Mutating a nanobody against ThiS

The target is the thiamine biosynthesis protein ThiS from Thermostichus lividus: MVIYVNGNPHSLERSLSILELCQVLGIHPRLVAIEYNGEILHRQFWQATQVNSGDRLEIVTIVGGG

The starting binder is a nanobody of 124 residues: QVQLVESGGGLVQPGGSLRLSCAASGFTLSDYVVGWFRQDPGKEREFVAALASRGRRTAYADSVKGRFTISRDNAKNTLYLQMNNPKPEDTAVYYCARISDDAYTLEASSVDYWGQGTQVTVSS

Predicted starting complex, target first:
Amino acid sequence: MVIYVNGNPHSLERSLSILELCQVLGIHPRLVAIEYNGEILHRQFWQATQVNSGDRLEIVTIVGGG
Amino acid sequence: QVQLVESGGGLVQPGGSLRLSCAASGFTLSDYVVGWFRQDPGKEREFVAALASRGRRTAYADSVKGRFTISRDNAKNTLYLQMNNPKPEDTAVYYCARISDDAYTLEASSVDYWGQGTQVTVSS
Repeated sequence: MVIYVNGNPHSLERSLSILELCQVLGIHPRLVAIEYNGEILHRQFWQATQVNSGDRLEIVTIVGGG
Repeated sequence: QVQLVESGGGLVQPGGSLRLSCAASGFTLSDYVVGWFRQDPGKEREFVAALASRGRRTAYADSVKGRFTISRDNAKNTLYLQMNNPKPEDTAVYYCARISDDAYTLEASSVDYWGQGTQVTVSS
């Protein structure tokens, strides 16, 4: 199956949760915000949300300042 | 102080309906991910439904999907669970919950604050 992350295609062997996808992509979950198919996806829903073929994610790094 | 007070539990017949209410005080309900959990005696609390902060995204346990509906009334600062077509397996104590801002899951371990619970009994 293929999904799109920041406009780039990614091939997956199976459906993953958003949280699992972060692990696969090497993304630290605490450092990002995610828009899932055009809507903000709150972090509490990340484990409960499975991706489907053709899904579009926009993943934005939250740059921390002091 | 943060408080969650459930009401509306009771005895219901299979195929009927029941609406649970959860009055929130000490915080604005729509600012947090909130939900409902339930517990059988001697078992861990299990997820039933959740509603996103400032949005309409919902999640449901597979066992209740299509039968239960979570909603909120922002003017009353109240969360609801509409239980349609309840089954004997839905008999449990139902808890209103506020989910931690830092959590990545909708599991009981992600809950910051619990209500005291309301009993729902579905007659067989």

The site on ThiS combines helical residues (L19, P29, R30 and R43 through A48) with loop residues (E39 through H42, and T49). Numbering runs sequentially along each chain, not by an antibody scheme. Every structure and effect described here comes from computation, not measurement. All mutations are in the binder, and each mutant is compared with the parent, the best design so far.

Problem: What does R57Y/D102Q/Y104D/L106Y do to the starting design?

Solution: It is predicted to bind far worse, with no reliable pose. In the parent, CDR2's R57 forms a salt bridge with target E39. In CDR3, D102 grazes target R43, L106 rests on target Q44 and F45, and Y104 lies against target L19, P29, R43 and W46. Putting a charged aspartate on that largely nonpolar patch is a plausible cause, though the mutations are not separated.

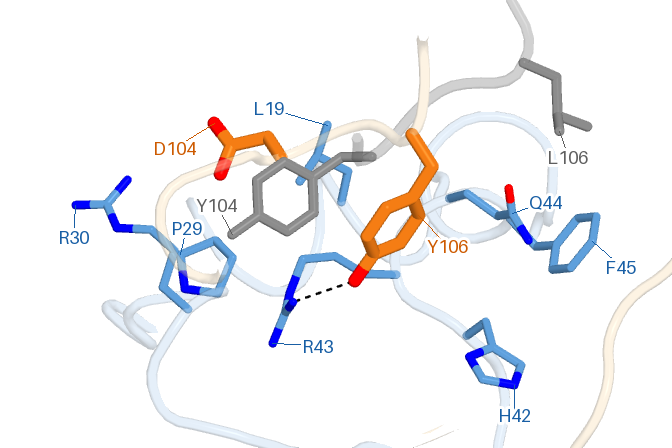
Y104D and L106Y near target L19, P29, R30 and H42 through F45, with old side chains gray, new ones orange and target residues blue. Only one of the repeated predictions is pictured each time, with dashes for its possible hydrogen bonds; a bond that most other predictions lack is treated as absent in the text.

Problem: How does T58A/A103S compare?

Solution: Predicted affinity is about the same, and the parent stays. CDR2 position 58 only brushes target F45 either way. Position 103 in CDR3 keeps its backbone-to-backbone hydrogen bond with target Q44, which a small serine can evidently make as well as alanine.

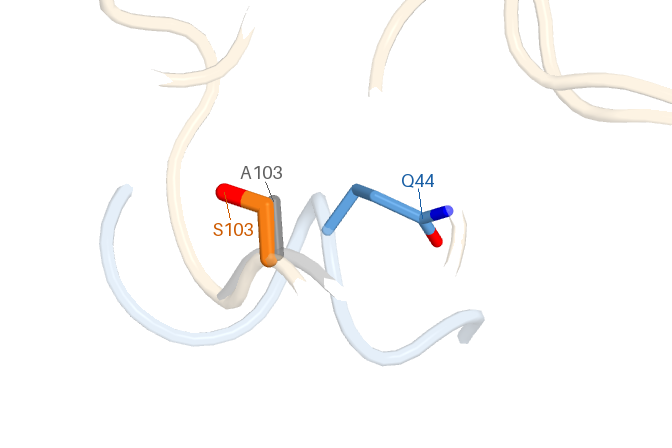
A103S beside target Q44.

Problem: What follows from S100N/L106A, both in CDR3?

Solution: The calculation strongly disfavors it and finds no dependable pose. The parent's S100 has a backbone hydrogen bond with target Q44, while L106 covers target Q44 and F45. Alanine probably leaves that surface underfilled, although N100 may share the blame.

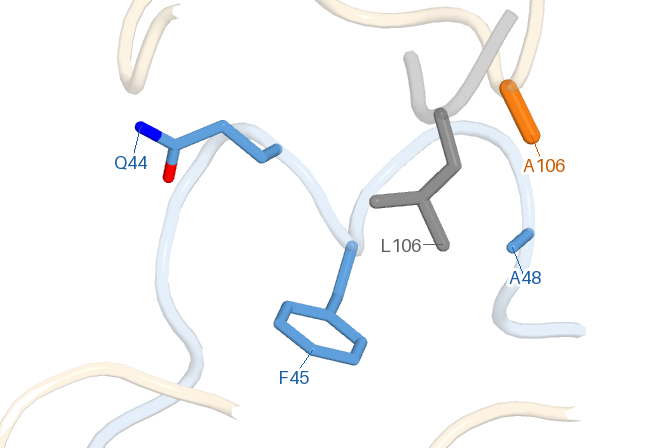
L106A laid onto the parent's pose, with target Q44, F45 and A48.

Problem: What happens with V33D/Y104K?

Solution: This mutant underperforms badly in silico, and its placement is uncertain. V33 in CDR1 normally nestles against target H42, Q44 and F45. Both mutations put charge at packing positions, and lysine at 104 could also be repelled by target R30 and R43.

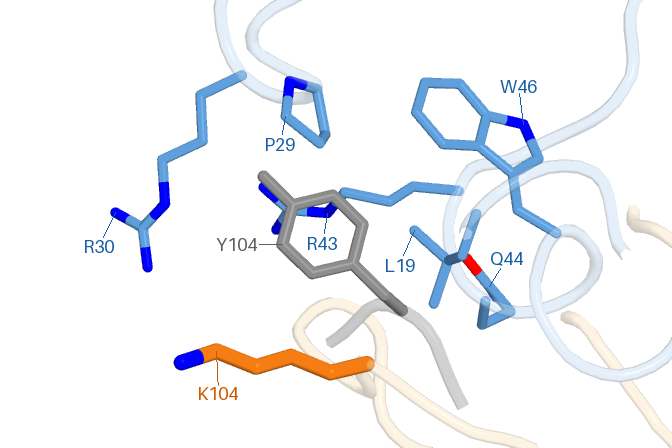
Y104K with target L19, P29, R30, R43, Q44 and W46.

Problem: What is the effect of R57N/Y104S?

Solution: Predicted affinity is much lower, and no convincing complex emerges. Asparagine cannot reproduce R57's salt bridge to target E39, and serine lacks the ring that Y104 sets against target P29 and W46. Either loss could contribute.

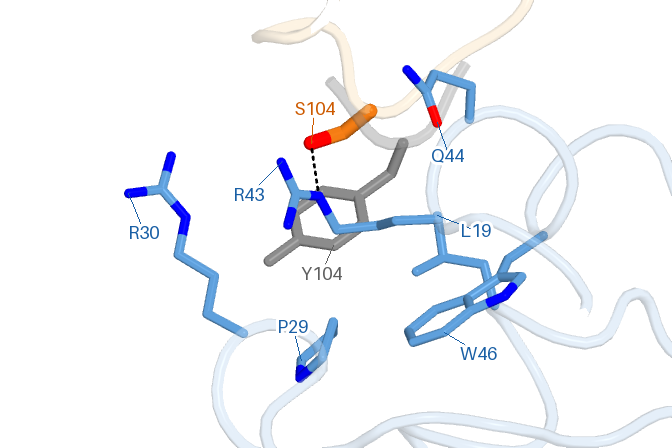
Y104S with target L19, P29, R30, R43, Q44 and W46.

Problem: How does A50M/L106H fare?

Solution: It is predicted to bind worse. M50 in CDR2 presses on target F45, which alanine only grazed. However, H106 leaves target Q44 and F45 for Q47 and A48, forming a backbone hydrogen bond with Q47. Binder Y104 loses its packing on target W46 and its hydrogen bonds to target R30 and Q47, so the new contacts seem to come at the cost of CDR3's fit.

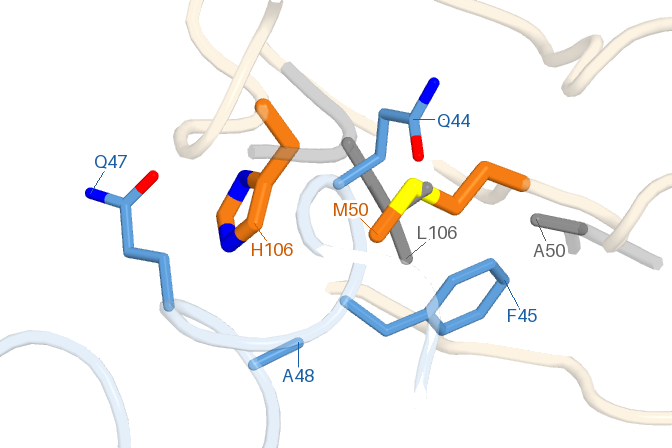
L106H and A50M with target Q44, F45, Q47 and A48.

Problem: What comes of S30N/Y104F?

Solution: The calculation favors it, and it becomes the parent. F104 gives up tyrosine's hydrogen bond to the backbone of target R30 and packs against that residue instead, keeping the other contacts. This suggests that the ring matters more than the hydroxyl. Binder position 30 in CDR1 makes no lasting contact before or after, so Y104F is the likelier cause, though it is not tested alone.

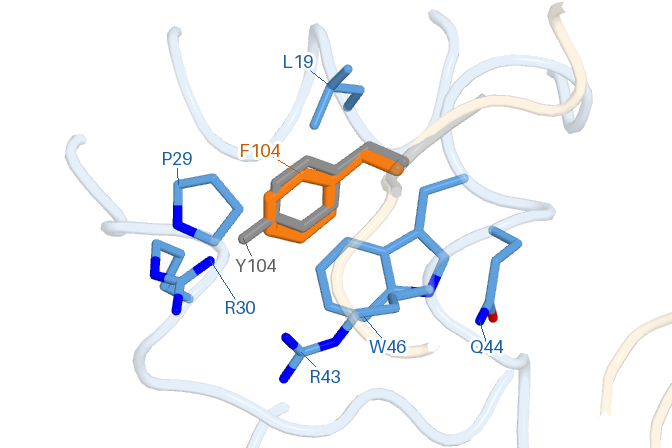
Y104F with target L19, P29, R30, R43, Q44 and W46.

Problem: What does A50N/R57K/T58N/E107S do to this parent?

Solution: It is computed to be highly unfavorable, without a trustworthy pose. The parent's A50, R57 and, marginally, T58 meet target F45, and E107 in CDR3 hydrogen-bonds to target Q47. Lysine keeps the charge at 57, but N50 brings a polar amide to an aromatic surface, and S107 may be too short to reach its partner.

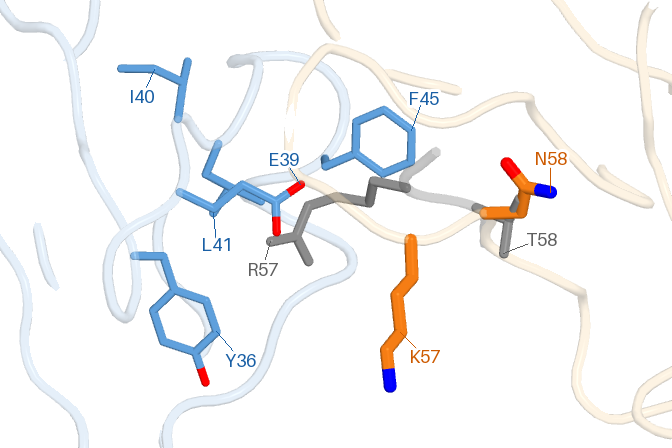
R57K and T58N laid onto the parent's pose, with target Y36, E39, I40, L41 and F45.

Problem: What about the CDR2 pair R57A/A59N?

Solution: Predicted affinity falls sharply, and the binder has no settled position. Both original residues lie on target F45, and R57 also reaches target E39 and L41. Alanine may leave too little side chain there, but its effect cannot be separated from that of N59.

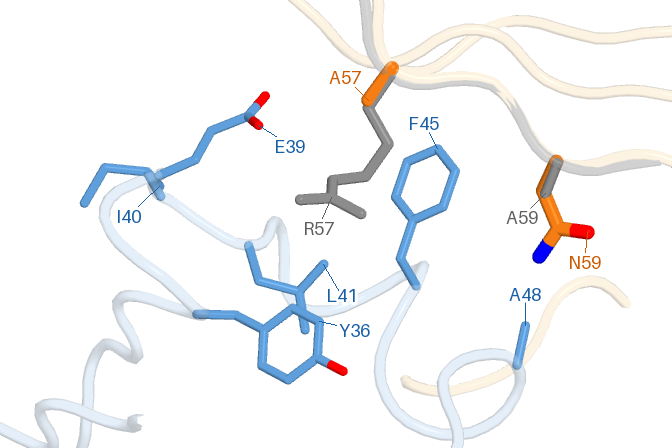
R57A and A59N laid onto the parent's pose, with target Y36, E39, I40, L41, F45 and A48.

Problem: How does S53G/S100T/A103S/E107F perform?

Solution: It underperforms by a wide margin in silico, and the pose shifts. G53 in CDR2 loses serine's hydrogen bonds with target H42, and F107 merely skims target Q47. T100 keeps the backbone bond with target Q44, but S103 loses its own. Since A103S was tolerated earlier, that loss probably reflects the shift.

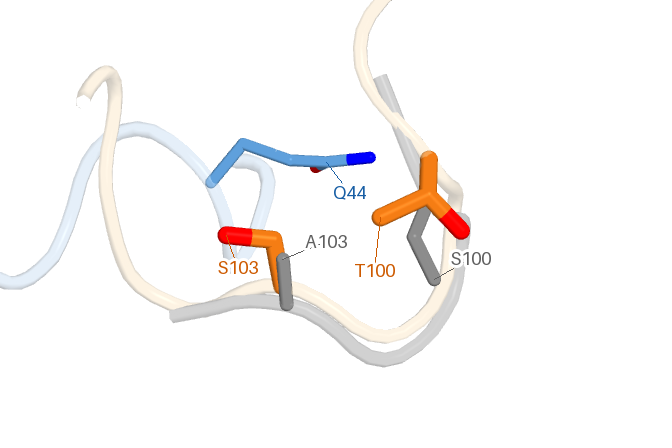
A103S and S100T beside target Q44.

Problem: What results from V33A/L51I/R57G/F104Y?

Solution: The mutant is predicted to bind much worse. A33 keeps target Q44 but loses H42 and F45, while G57 gives up target E39 and L41 and hardly meets F45. CDR2 position 51 stays peripheral, and Y104 recovers its original contacts. Thinner packing around target F45 probably adds to any cost of restoring tyrosine.

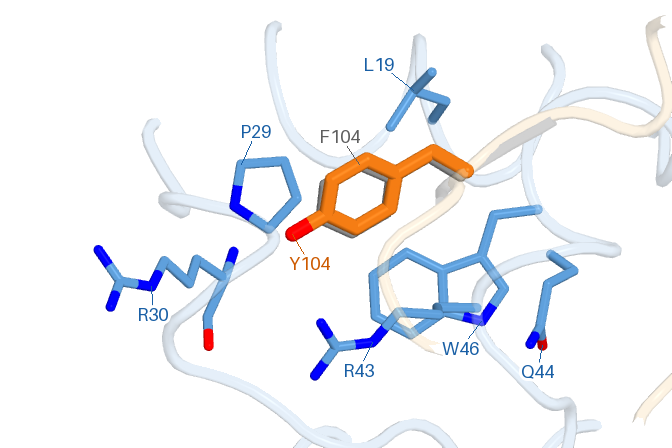
F104Y with target L19, P29, R30, R43, Q44 and W46.

Problem: How does the calculation treat A52V/I99E/F104G/T105S?

Solution: It is heavily disfavored, with no credible pose. In the parent, CDR2's A52 fits against target H42 and F45, while CDR3's I99 and T105 rest on target Q44 and Q47 respectively. Removing the F104 ring is an obvious suspect, though crowding by V52 or the charge of E99 could also matter.

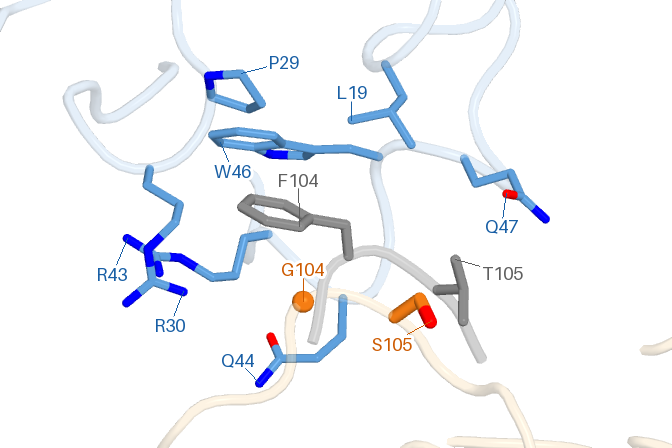
F104G and T105S laid onto the parent's pose, with target L19, P29, R30, R43, Q44, W46 and Q47.

Problem: What does L106V/E107D change?

Solution: Predicted affinity is far lower, and the pose is unresolved. Each side chain keeps its chemical character but becomes shorter. Reach may therefore matter, from binder 106 to target Q44 and F45, from binder 107 to target Q47, or both.

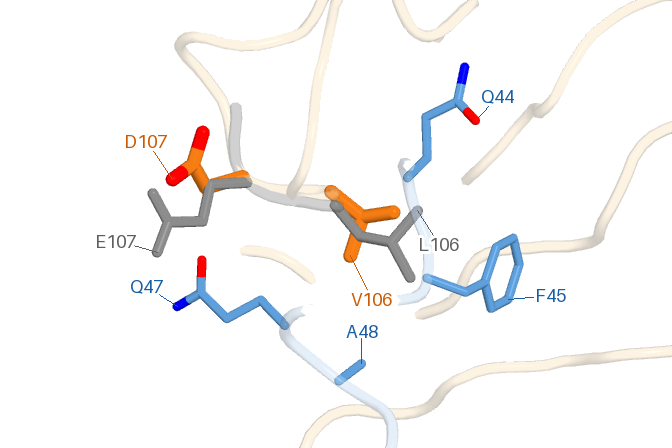
L106V and E107D with target Q44, F45, Q47 and A48.

Problem: Where does S100G/A103L lead?

Solution: It is computed to be very unfavorable and yields no reliable complex. Both parent residues have backbone hydrogen bonds with target Q44. Glycine may loosen the loop, or leucine may be too bulky for so close an approach.

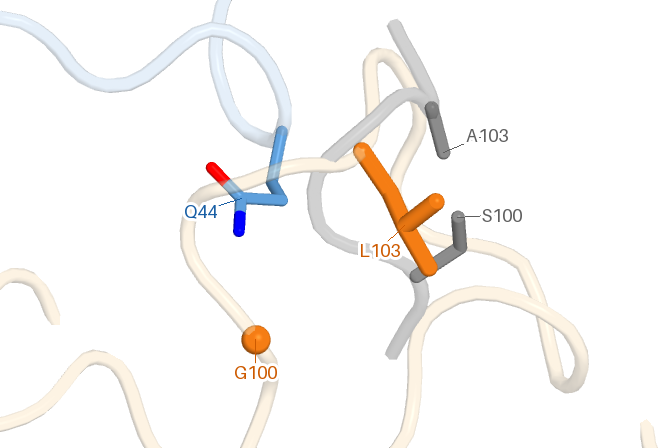
A103L and S100G laid onto the parent's pose, with target Q44.

Problem: What is the outcome of V33A/F104W?

Solution: This mutant underperforms in silico. A33 only grazes target Q44 and F45, and W104 loses target L19 and the backbone bond with target Q47. Binder D102 gains a backbone bond with target R43, but binder S53 loses one with target H42, A103 loses one with target Q44, and I99 no longer packs there. The larger ring may displace the loop, or the smaller A33 may undersupport it.

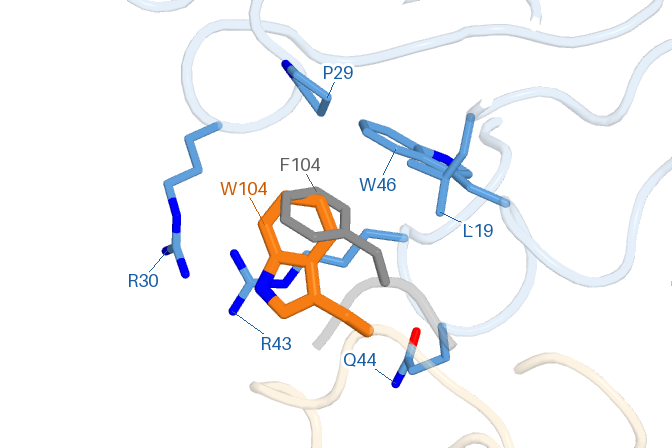
F104W with target L19, P29, R30, R43, Q44 and W46.

Problem: How does R57V/A59N/S100R/T105S compare?

Solution: It is predicted to bind better and becomes the parent. V57 gives up target E39 and L41 but packs on target F45, as N59 also does. R100 keeps the backbone bond with target Q44, S105 still meets target Q47, and binder S53 loses its backbone bond with target H42. The salt bridge is thus dispensable in this combination. The contacts do not explain the gain, and no single mutation can be credited.

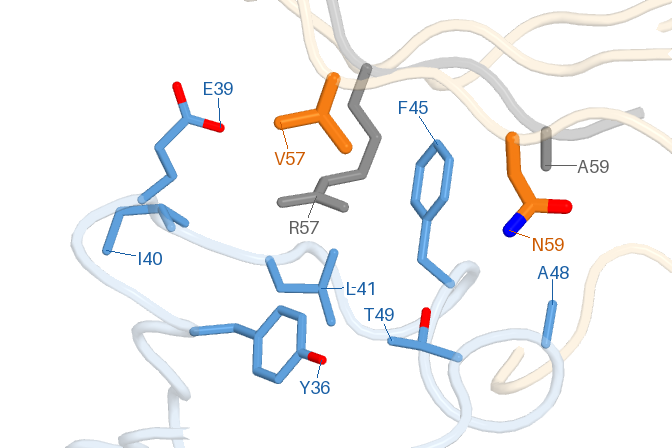
R57V and A59N with target Y36, E39, I40, L41, F45, A48 and T49.

Problem: What happens with S53R/T58N/A103D/F104L?

Solution: The calculation strongly disfavors it, and no firm pose appears. T58 is peripheral, but arginine is much larger than the serine that bonds with target H42. D103 brings charge close to target Q44, and L104 lacks the flat ring that lay against target P29 and W46. Any of these could be responsible.

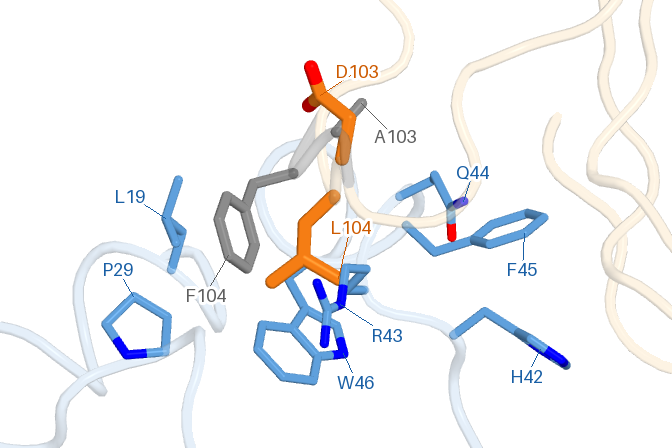
F104L and A103D laid onto the parent's pose, with target L19, P29 and H42 through W46.

The best design overall carries S30N/R57V/A59N/S100R/Y104F/T105S. It is predicted to bind far better than the start, with moderate confidence in the modelled interface: QVQLVESGGGLVQPGGSLRLSCAASGFTLNDYVVGWFRQDPGKEREFVAALASRGRVTNYADSVKGRFTISRDNAKNTLYLQMNNPKPEDTAVYYCARIRDDAFSLEASSVDYWGQGTQVTVSS

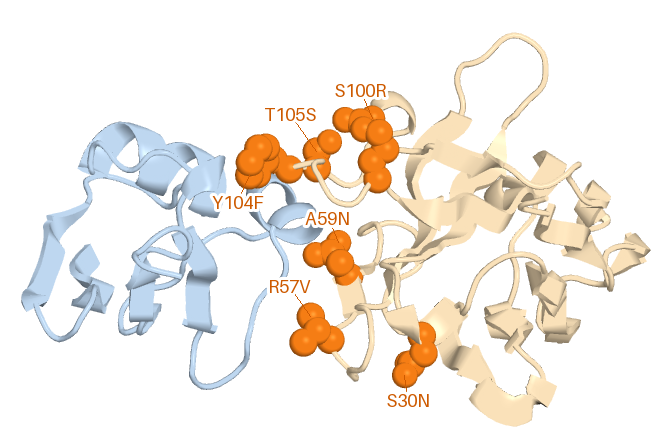
The whole final complex, with the target pale blue, the binder pale orange and side chains that differ from the start as orange spheres.

The predictions favor phenylalanine at binder 104, against target L19, P29, R30, R43 and W46. They also favor compact packing around target F45, supplied by binder V33, A50, A52, V57, N59 and L106. Target Q44 takes packing from binder I99 and backbone hydrogen bonds with binder 100, 101 and 103, where serine or arginine suits 100 and alanine or serine suits 103. Binder S53 and E107 provide hydrogen bonds to target H42 and Q47, while a salt bridge to target E39 appears optional.

The calculations disfavor mutants with a nonaromatic residue or tryptophan at binder 104, a shortened side chain at 33, 106 or 107, or bulk or charge at 103. Because these mutations always come with others, each warning remains an inference.